The starting design is a 79-residue helical minibinder modeled against a DUF3558 domain-containing protein from Nocardia.

Target: MTVEGPARNIAATTLHATSSVVRTRLGPTLPELNFPRRTRTLNAELPAWRMDLAGKAAGLWDPCTGIPDEALHASNVDTASRESGIAGIEQSGWKIGGWRGPEYAITVYSTARTVDQFENKPGNVDFADVTITGRSGRRFRVAGASKHLNCNIVFPAQQGVIQLQVLVRAALDNPPDPCEILARIGENLVPWFPE

Starting design: IDPDKELSGEELYEFLAQMPEGARNPKMFKKYKKVIKVNKEKASKVVKEIVKYLKKKDPEKPDFYQRFFDDLKSLIDLE

The two are predicted to dock like this:
């Protein structure tokens, strides 16, 4: 199973977003919203292989233990800030480690999903080929409010994908380029990612 | 807050603005995730407004909001 797409000249046509709500600009403090919701989670409809993914999530490489503190310290984040999951909440099908520093946060995700799934996800834009310490990956940004503050690379791995993300702090007045940061800190971190 | 109702922009702003403490509660976490998943673009715009407001009022808090939403957006639609 080999699929090396031809050159992807994706025009990450700059997405212009949506002109959502217009009818009322109630002033700066009153944005408009639309929540449907009551939703059913779909877990009850999962096929058996999805239950295997949950079991494989238990066996996924864990960035919180798989990256030494020395490499994270060299990447200018506080190793004591390590947090598993999102806000401490584990996510089924993922192993996630996050660290914060004075200018940016680093998040590393491990999942059984594929690079194609990341490329087909709406909102992942500006894909480009990248190589960090000899390891090939696909760099992209997440569209939306923090597009100028994030940069990501997903690397194929035997278990699925390892994703490295930099998110520059929103409070900075002159934020650095997250993709330049990612390329630099990737030299410290990517060698620890599993094959 | 009733996540089954259509909320006004004011209601969503107030709901999401409470997030730092609620995000660590598993039940509220699920509510935030559902809200963001269903209304990705509007929620993104509301979060941008919250971050702008907090940057002026409490510069320590915007990073949590930004990181929480971006981490969740990294997962949403990959289920």
């Amino acid at each position: 199973m080999t699929v090396e797409g031809p050159a992807r000249n994706i025009a990450a046509t700059t997405l212009h977003a949506t002109s959502s709500v217009v009818r009322t600009r109630l002033g700066p403090t009153l944005p408009e919203l639309n929540f449907p919701r009551r939703t059913r989670t779909l877990n009850a409809e999962l096929p058996a292989w999805r239950m295997d993914l949950a079991g494989k999530a238990a066996g996924l490489w864990d960035p919180c233990t798989g990256i030494p503190d020395e490499a994270l310290h060299a990447s200018n984040v506080d190793t004591a800030s390590r947090e598993s999951g999102i806000a401490g909440i584990e996510q089924s099908g993922w192993k996630i480690g996050g660290w914060r520093g004075p200018e940016y946060a680093i998040t590393v995700y491990s999942t059984a999903r594929t690079v194609d799934q990341f490329e087909n996800k709406p909102g992942n834009v500006d894909f480009a080929d990248v190589t960090i310490t000899g390891r090939s990956g696909r760099r992209f940004r997440v569209a939306g409010a923090s597009k100028h503050l994030n940069c990501n690379i997903v690397f194929p791995a035997q278990q699925g994908v390892i994703q490295l993300q930099v998110l520059v702090r929103a409070a900075l007045d002159n934020p650095p380029d997250p993709c330049e940061i990612l390329a630099r800190i990737g030299e410290n971190l990517v060698p620890w990612f599993p094959e | 807050i009733d996540p089954d109702k259509e909320l006004s922009g004011e209601e969503l702003y107030e709901f999401l603005a409470q997030m730092p403490e609620g995000a660590r509660n598993p039940k509220m976490f699920k509510k935030y995730k559902k809200v963001i998943k269903v209304n990705k673009e509007k929620a993104s715009k509301v979060v941008k407004e919250i971050v702008k407001y907090l940057k002026k009022k409490d510069p320590e808090k915007p990073d949590f909001y930004q990181r929480f939403f971006d981490d969740l957006k990294s997962l949403i639609d990959l289920e």

The binder's fourth helix lies across target strands bearing Y109 and L167, flanked by target loops around I86 and A170. Its second helix meets target I89 and Q91, and its tail reaches target W94 and F118. All structures and binding effects here are computed, and none has been tested experimentally. Each step changes binder residues in the working design, the best so far, and is compared with it.

Problem: Describe the change in predicted affinity from F29Y with F68L. F29, in helix 2, rests on target I86, I89 and Q91; F68, in helix 4, on target I86 and A87.

Solution: Predicted affinity falls, and the pair is dropped. No reliable pose emerges, so either the added hydroxyl or the lost ring could be responsible.

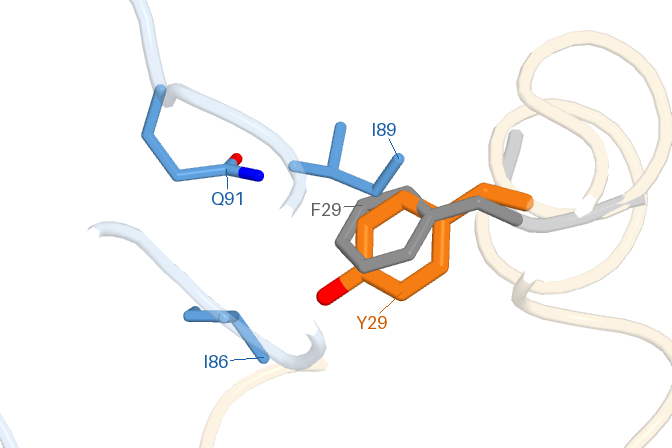
F29Y overlaid on the earlier pose near target I86, I89 and Q91, with the old side chain gray, the new orange and target residues blue. Each close-up shows one of several predicted models, with close polar atoms joined by dashes; the text follows the consensus of the predictions, so the two can differ.

Problem: Do N39Y and E79Q leave binding intact? Loop residue N39 has no steady target contact, and terminal E79 grazes target R113.

Solution: No, they impair predicted binding and are discarded. The pose is uncertain. Losing a negative charge near the arginine may matter, but the contacts explain little.

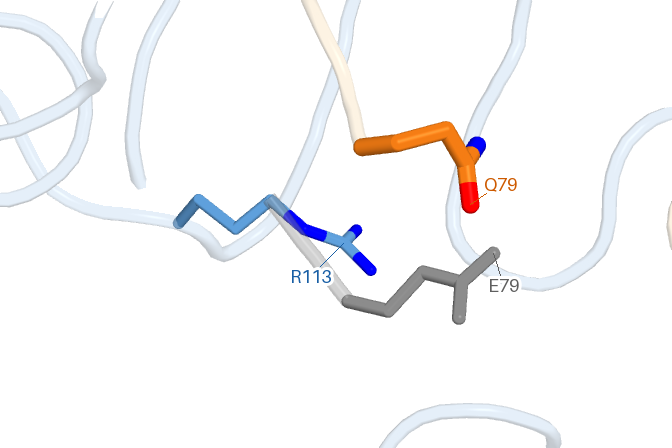
E79Q overlaid on the earlier pose beside target R113.

Problem: Can you tell me whether L12A with F64L damages the interface? L12, in helix 1, makes no lasting target contact; F64, in helix 4, brushes target A87.

Solution: Yes, predicted binding suffers badly, and neither is kept. There is no dependable pose. Shrinking two hydrophobic side chains might loosen the binder's own core.

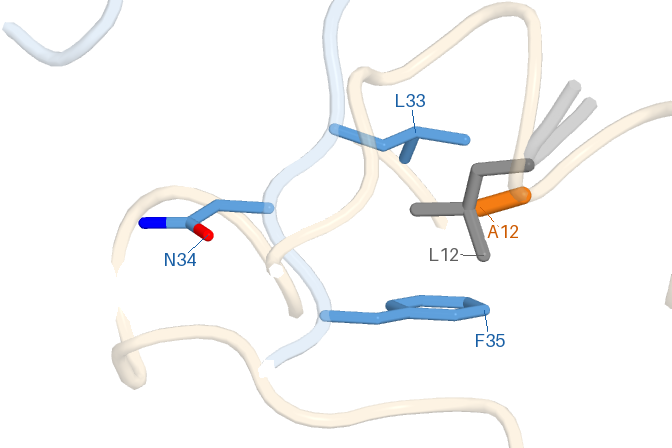
L12A overlaid on the earlier pose, with target L33, N34 and F35.

Problem: How does predicted affinity respond to N39L with E41Q? Neither N39 nor E41, in helix 3, steadily touches the target.

Solution: Predicted affinity falls sharply, so both are dropped. The variant has no convincing placement, and contacts do not explain the loss.

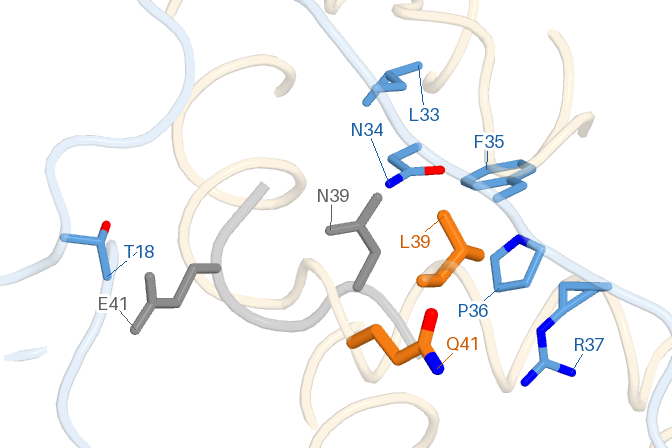
N39L and E41Q overlaid on the earlier pose, with target F35, P36 and R37.

Problem: Does binding survive D4T with L78V? Loop residue D4 has no steady target contact. L78, in the tail, nestles against target W94, Q117, F118 and K121, and its backbone hydrogen-bonds to target R113.

Solution: No, predicted binding is greatly impaired, and the pair is discarded. The pose is unresolved. Valine may be too short for this aromatic pocket, though D4T could contribute.

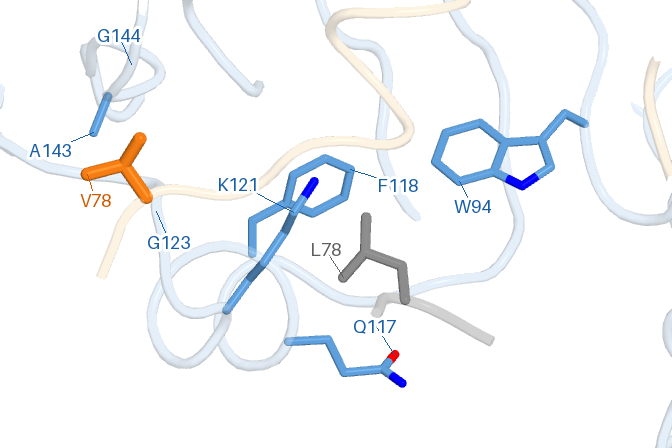
L78V overlaid on the earlier pose among target W94, Q117, F118 and K121.

Problem: Would R67A with L78M damage the interface? R67, in helix 4, lies against target A105 and L167, near the like charge of target R100. L78 fills the pocket by target W94.

Solution: Yes, binding likely suffers, and the starting design stays. No trustworthy pose results. Any relief from repulsion may be outweighed by lost packing at either position.

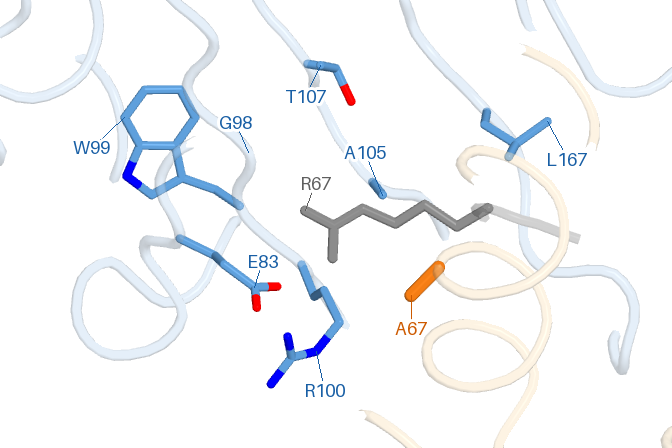
R67A overlaid on the earlier pose near target R100, A105 and L167.

Problem: Describe the change in predicted affinity from S44D with S74V. S44, in helix 3, skims target G144 and A145. S74, in helix 4, hydrogen-bonds through its backbone to target K121.

Solution: Predicted affinity rises, and both changes enter the working design. D44 meets target G144 and hydrogen-bonds to the target's A145 backbone. V74 keeps its backbone bond and adds nonpolar contact with target W94 and Y109. The pose shifts, pairing binder E60 with target R169 but parting binder Q66 from target L167 and binder L75 from target Y109. Either change could supply the gain.

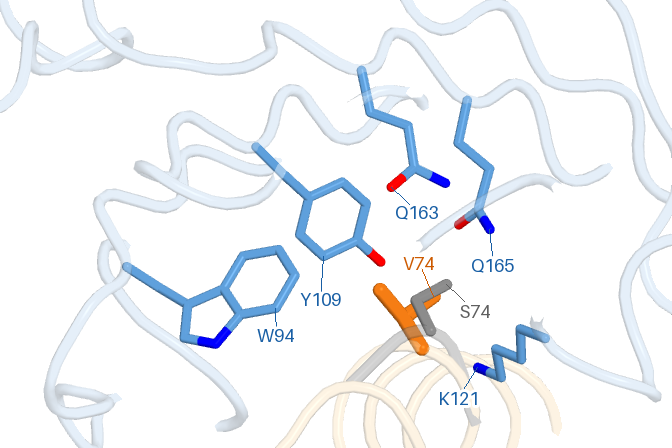
S74V near target W94, Y109 and K121, with the old binder overlaid on the new pose.

Problem: Does F29V leave binding intact? F29 leans on the target loop bearing I86, I89 and Q91.

Solution: Yes, and it greatly improves predicted binding, so it is kept. V29 only grazes target I89 and Q91. As the binder resettles, its L72 reaches target I86 and its L75 regains target Y109, although binder R24 and E60 lose their salt bridges. The bulky ring may have kept helix 4 from seating closely.

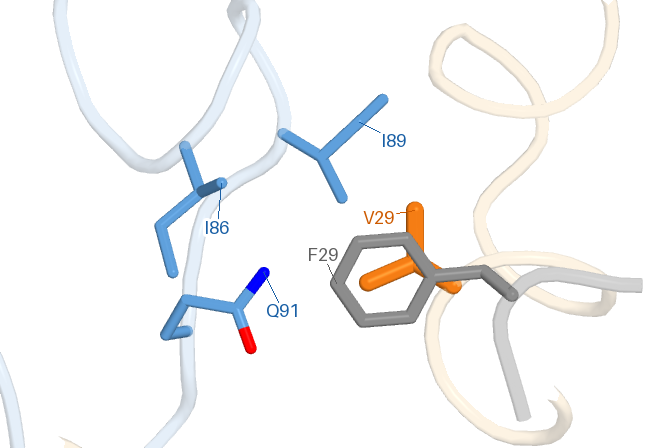
F29V beside target I86, I89 and Q91.

Problem: Could you tell me whether F15Y with D71E damages the interface? F15, in helix 1, has no steady target contact. D71, in helix 4, touches target I86 and hydrogen-bonds to target Y109.

Solution: No, they likely benefit binding, and both are carried forward. The pose adjusts, with Y15 still off the interface. E71 stays against target I86 and now hydrogen-bonds to target T107. Its longer reach may suit that strand, but its effect is not isolated.

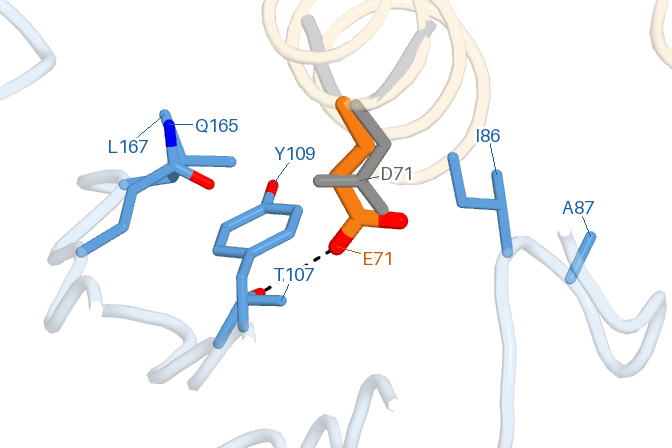
D71E near target I86, T107 and Y109.

Problem: What does L75I do to predicted affinity? L75, in helix 4, sits among target I86, Q91, W94 and Y109.

Solution: Predicted affinity holds about steady, and leucine stays. I75 loses target Y109 but keeps the other three, while binder R67 slides from target R100 to A105. A similarly sized aliphatic side chain apparently serves.

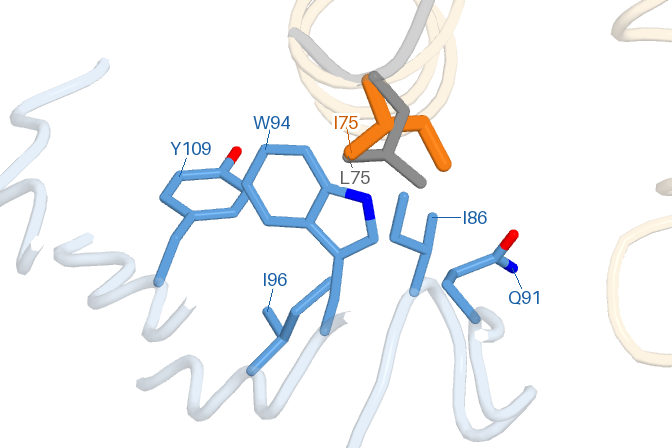
L75I among target I86, Q91, W94 and Y109.

Problem: Do F68H and E79K leave binding intact? F68 covers target I86 and A87, and E79 lightly touches target Q91 and R113.

Solution: No, they severely impair predicted binding and are dropped. H68 keeps both neighbors, and K79 brushes target Q117. In the shifted pose, binder L78 loses target Q117, while binder R67 gains a salt bridge to target E83. A more polar ring on a nonpolar patch could be costly, as could a positive charge near target R113.

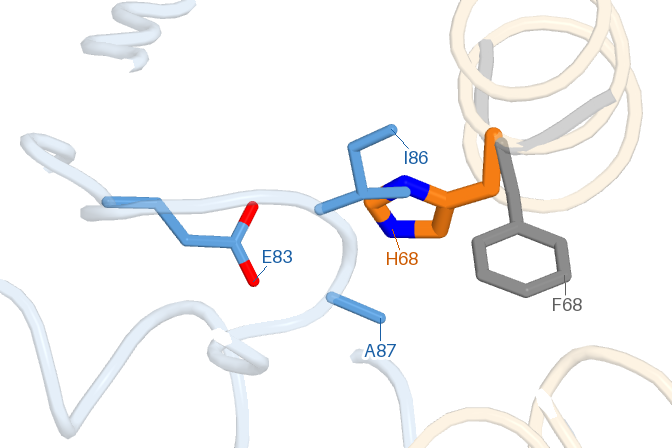
F68H near target E83, I86 and A87, with the old binder overlaid on the new pose.

Problem: Would F68E alone, replacing that ring over target I86 and A87, damage the interface?

Solution: Yes, predicted binding suffers greatly, so F68 remains. The binder moves, and E68 holds no steady target contact. A carboxylate seems a poor substitute for hydrophobic cover here.

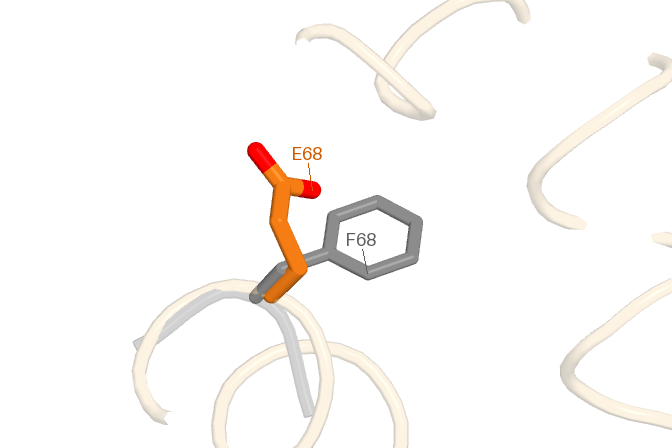
F68E, with the old binder overlaid on the new pose and no target residue close enough to draw.

Problem: Describe the change in predicted affinity from R24K with L75K. Loop residue R24 again forms a salt bridge with target E83, and touches target A87 and hydrogen-bonds to its backbone. L75 contacts target I86, Q91, W94 and Y109.

Solution: Predicted affinity falls steeply, and neither is kept. The pose shifts, leaving K24 merely grazing target I89 and K75 without target Y109. Losing arginine's bonds and placing a charge in a largely hydrophobic pocket are both plausible causes.

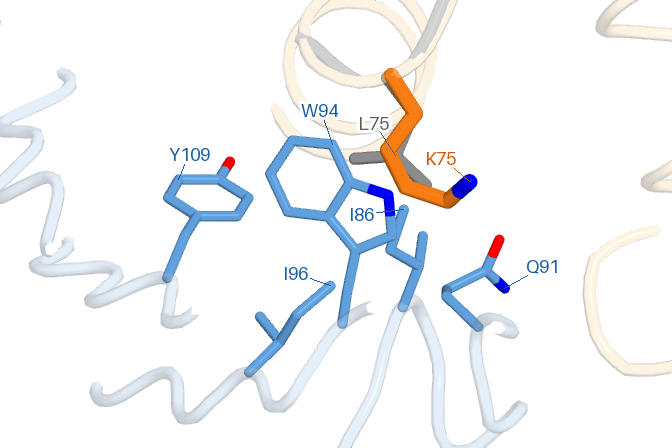
L75K among target I86, Q91, W94 and Y109.

Problem: Does binding withstand F68Q with L75F? F68 lies on target I86 and A87, and L75 occupies the pocket between target I86 and W94.

Solution: No, predicted binding is much weaker, and both are discarded. In the altered pose, Q68 hardly reaches its neighbors, while F75 keeps leucine's contacts and adds target I96. The loss fits the other polar replacements at 68, though crowding by F75 remains possible.

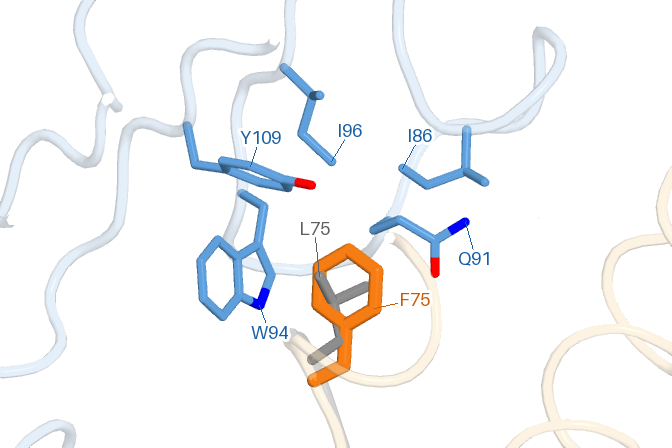
L75F among target I86, Q91, W94, I96 and Y109.

Problem: Can you say whether D58S with L78F damages the interface? Loop residue D58 has no steady target contact. L78 meets target W94, Q117, F118 and K121, with a backbone bond to target R113.

Solution: No, binding likely holds, but without a clear gain the working design stays. S58 remains off the target. F78 keeps the pocket contacts and lies against target R113 in place of the backbone bond, while binder R67 shifts toward target A105. The pocket appears to have room for a ring.

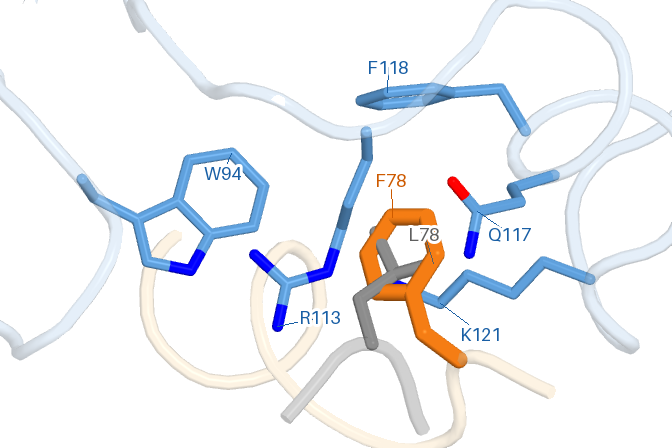
F78 from the L78F change among target W94, R113, Q117, F118 and K121, with the old binder overlaid on the new pose.

Problem: How does predicted affinity change with L72E? L72, in helix 4, rests against target I86.

Solution: Predicted affinity falls sharply, and leucine is retained. E72 still touches target I86, and the shifted pose adds salt bridges from binder E60 and R67 to target R169 and E83, respectively. These apparently cannot offset putting a charge against a hydrophobic side chain.

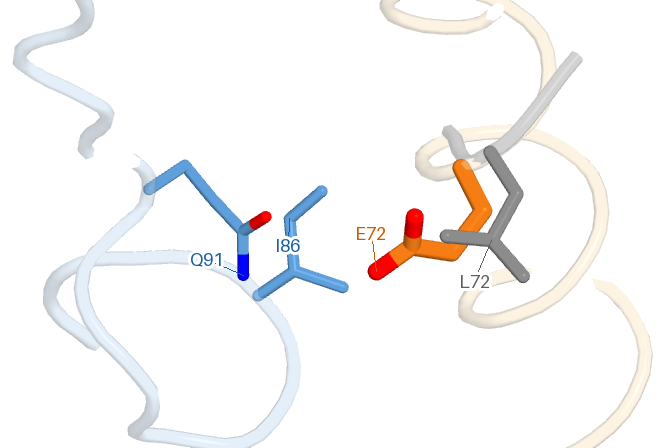
L72E near target I86 and Q91, with the old binder overlaid on the new pose.

The best design overall carries F15Y, F29V, S44D, D71E and S74V. It has a confidently modeled interface and is predicted to bind far better than the start.

Final design: IDPDKELSGEELYEYLAQMPEGARNPKMVKKYKKVIKVNKEKADKVVKEIVKYLKKKDPEKPDFYQRFFDELKVLIDLE

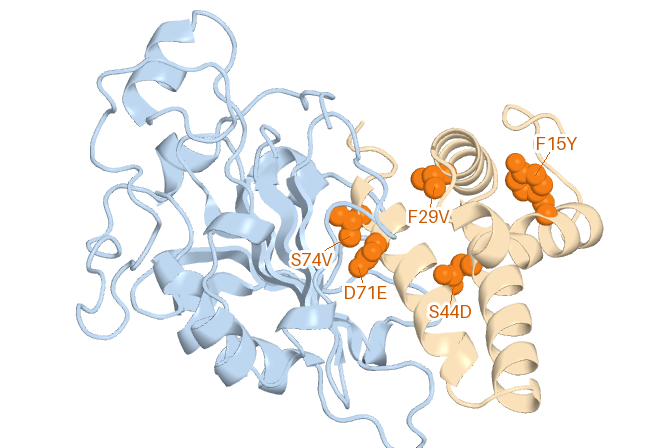
The final complex, with the target pale blue, the binder pale orange and side chains differing from the start as orange spheres.

For this target, the predictions favor a hydrophobic face on binder helix 4: F68 and L72 against target I86, leucine or isoleucine at 75 by target W94, and leucine or phenylalanine at 78 by target F118. They prefer valine to phenylalanine at binder position 29. V74 over target W94 and Y109, D44 at the target's A145 backbone and E71 at target T107 also appear favorable, though each arrives with a second change.

Polar contacts border this face in the model, with binder R24 paired to target E83, binder D63 to target R169 and binder D70 to target S146, although only R24 is varied, and never alone. The predictions argue most clearly against negative charge at binder positions 68 and 72. Paired changes also suggest avoiding other polar residues at 68, lysine at 75 and a smaller side chain at 78.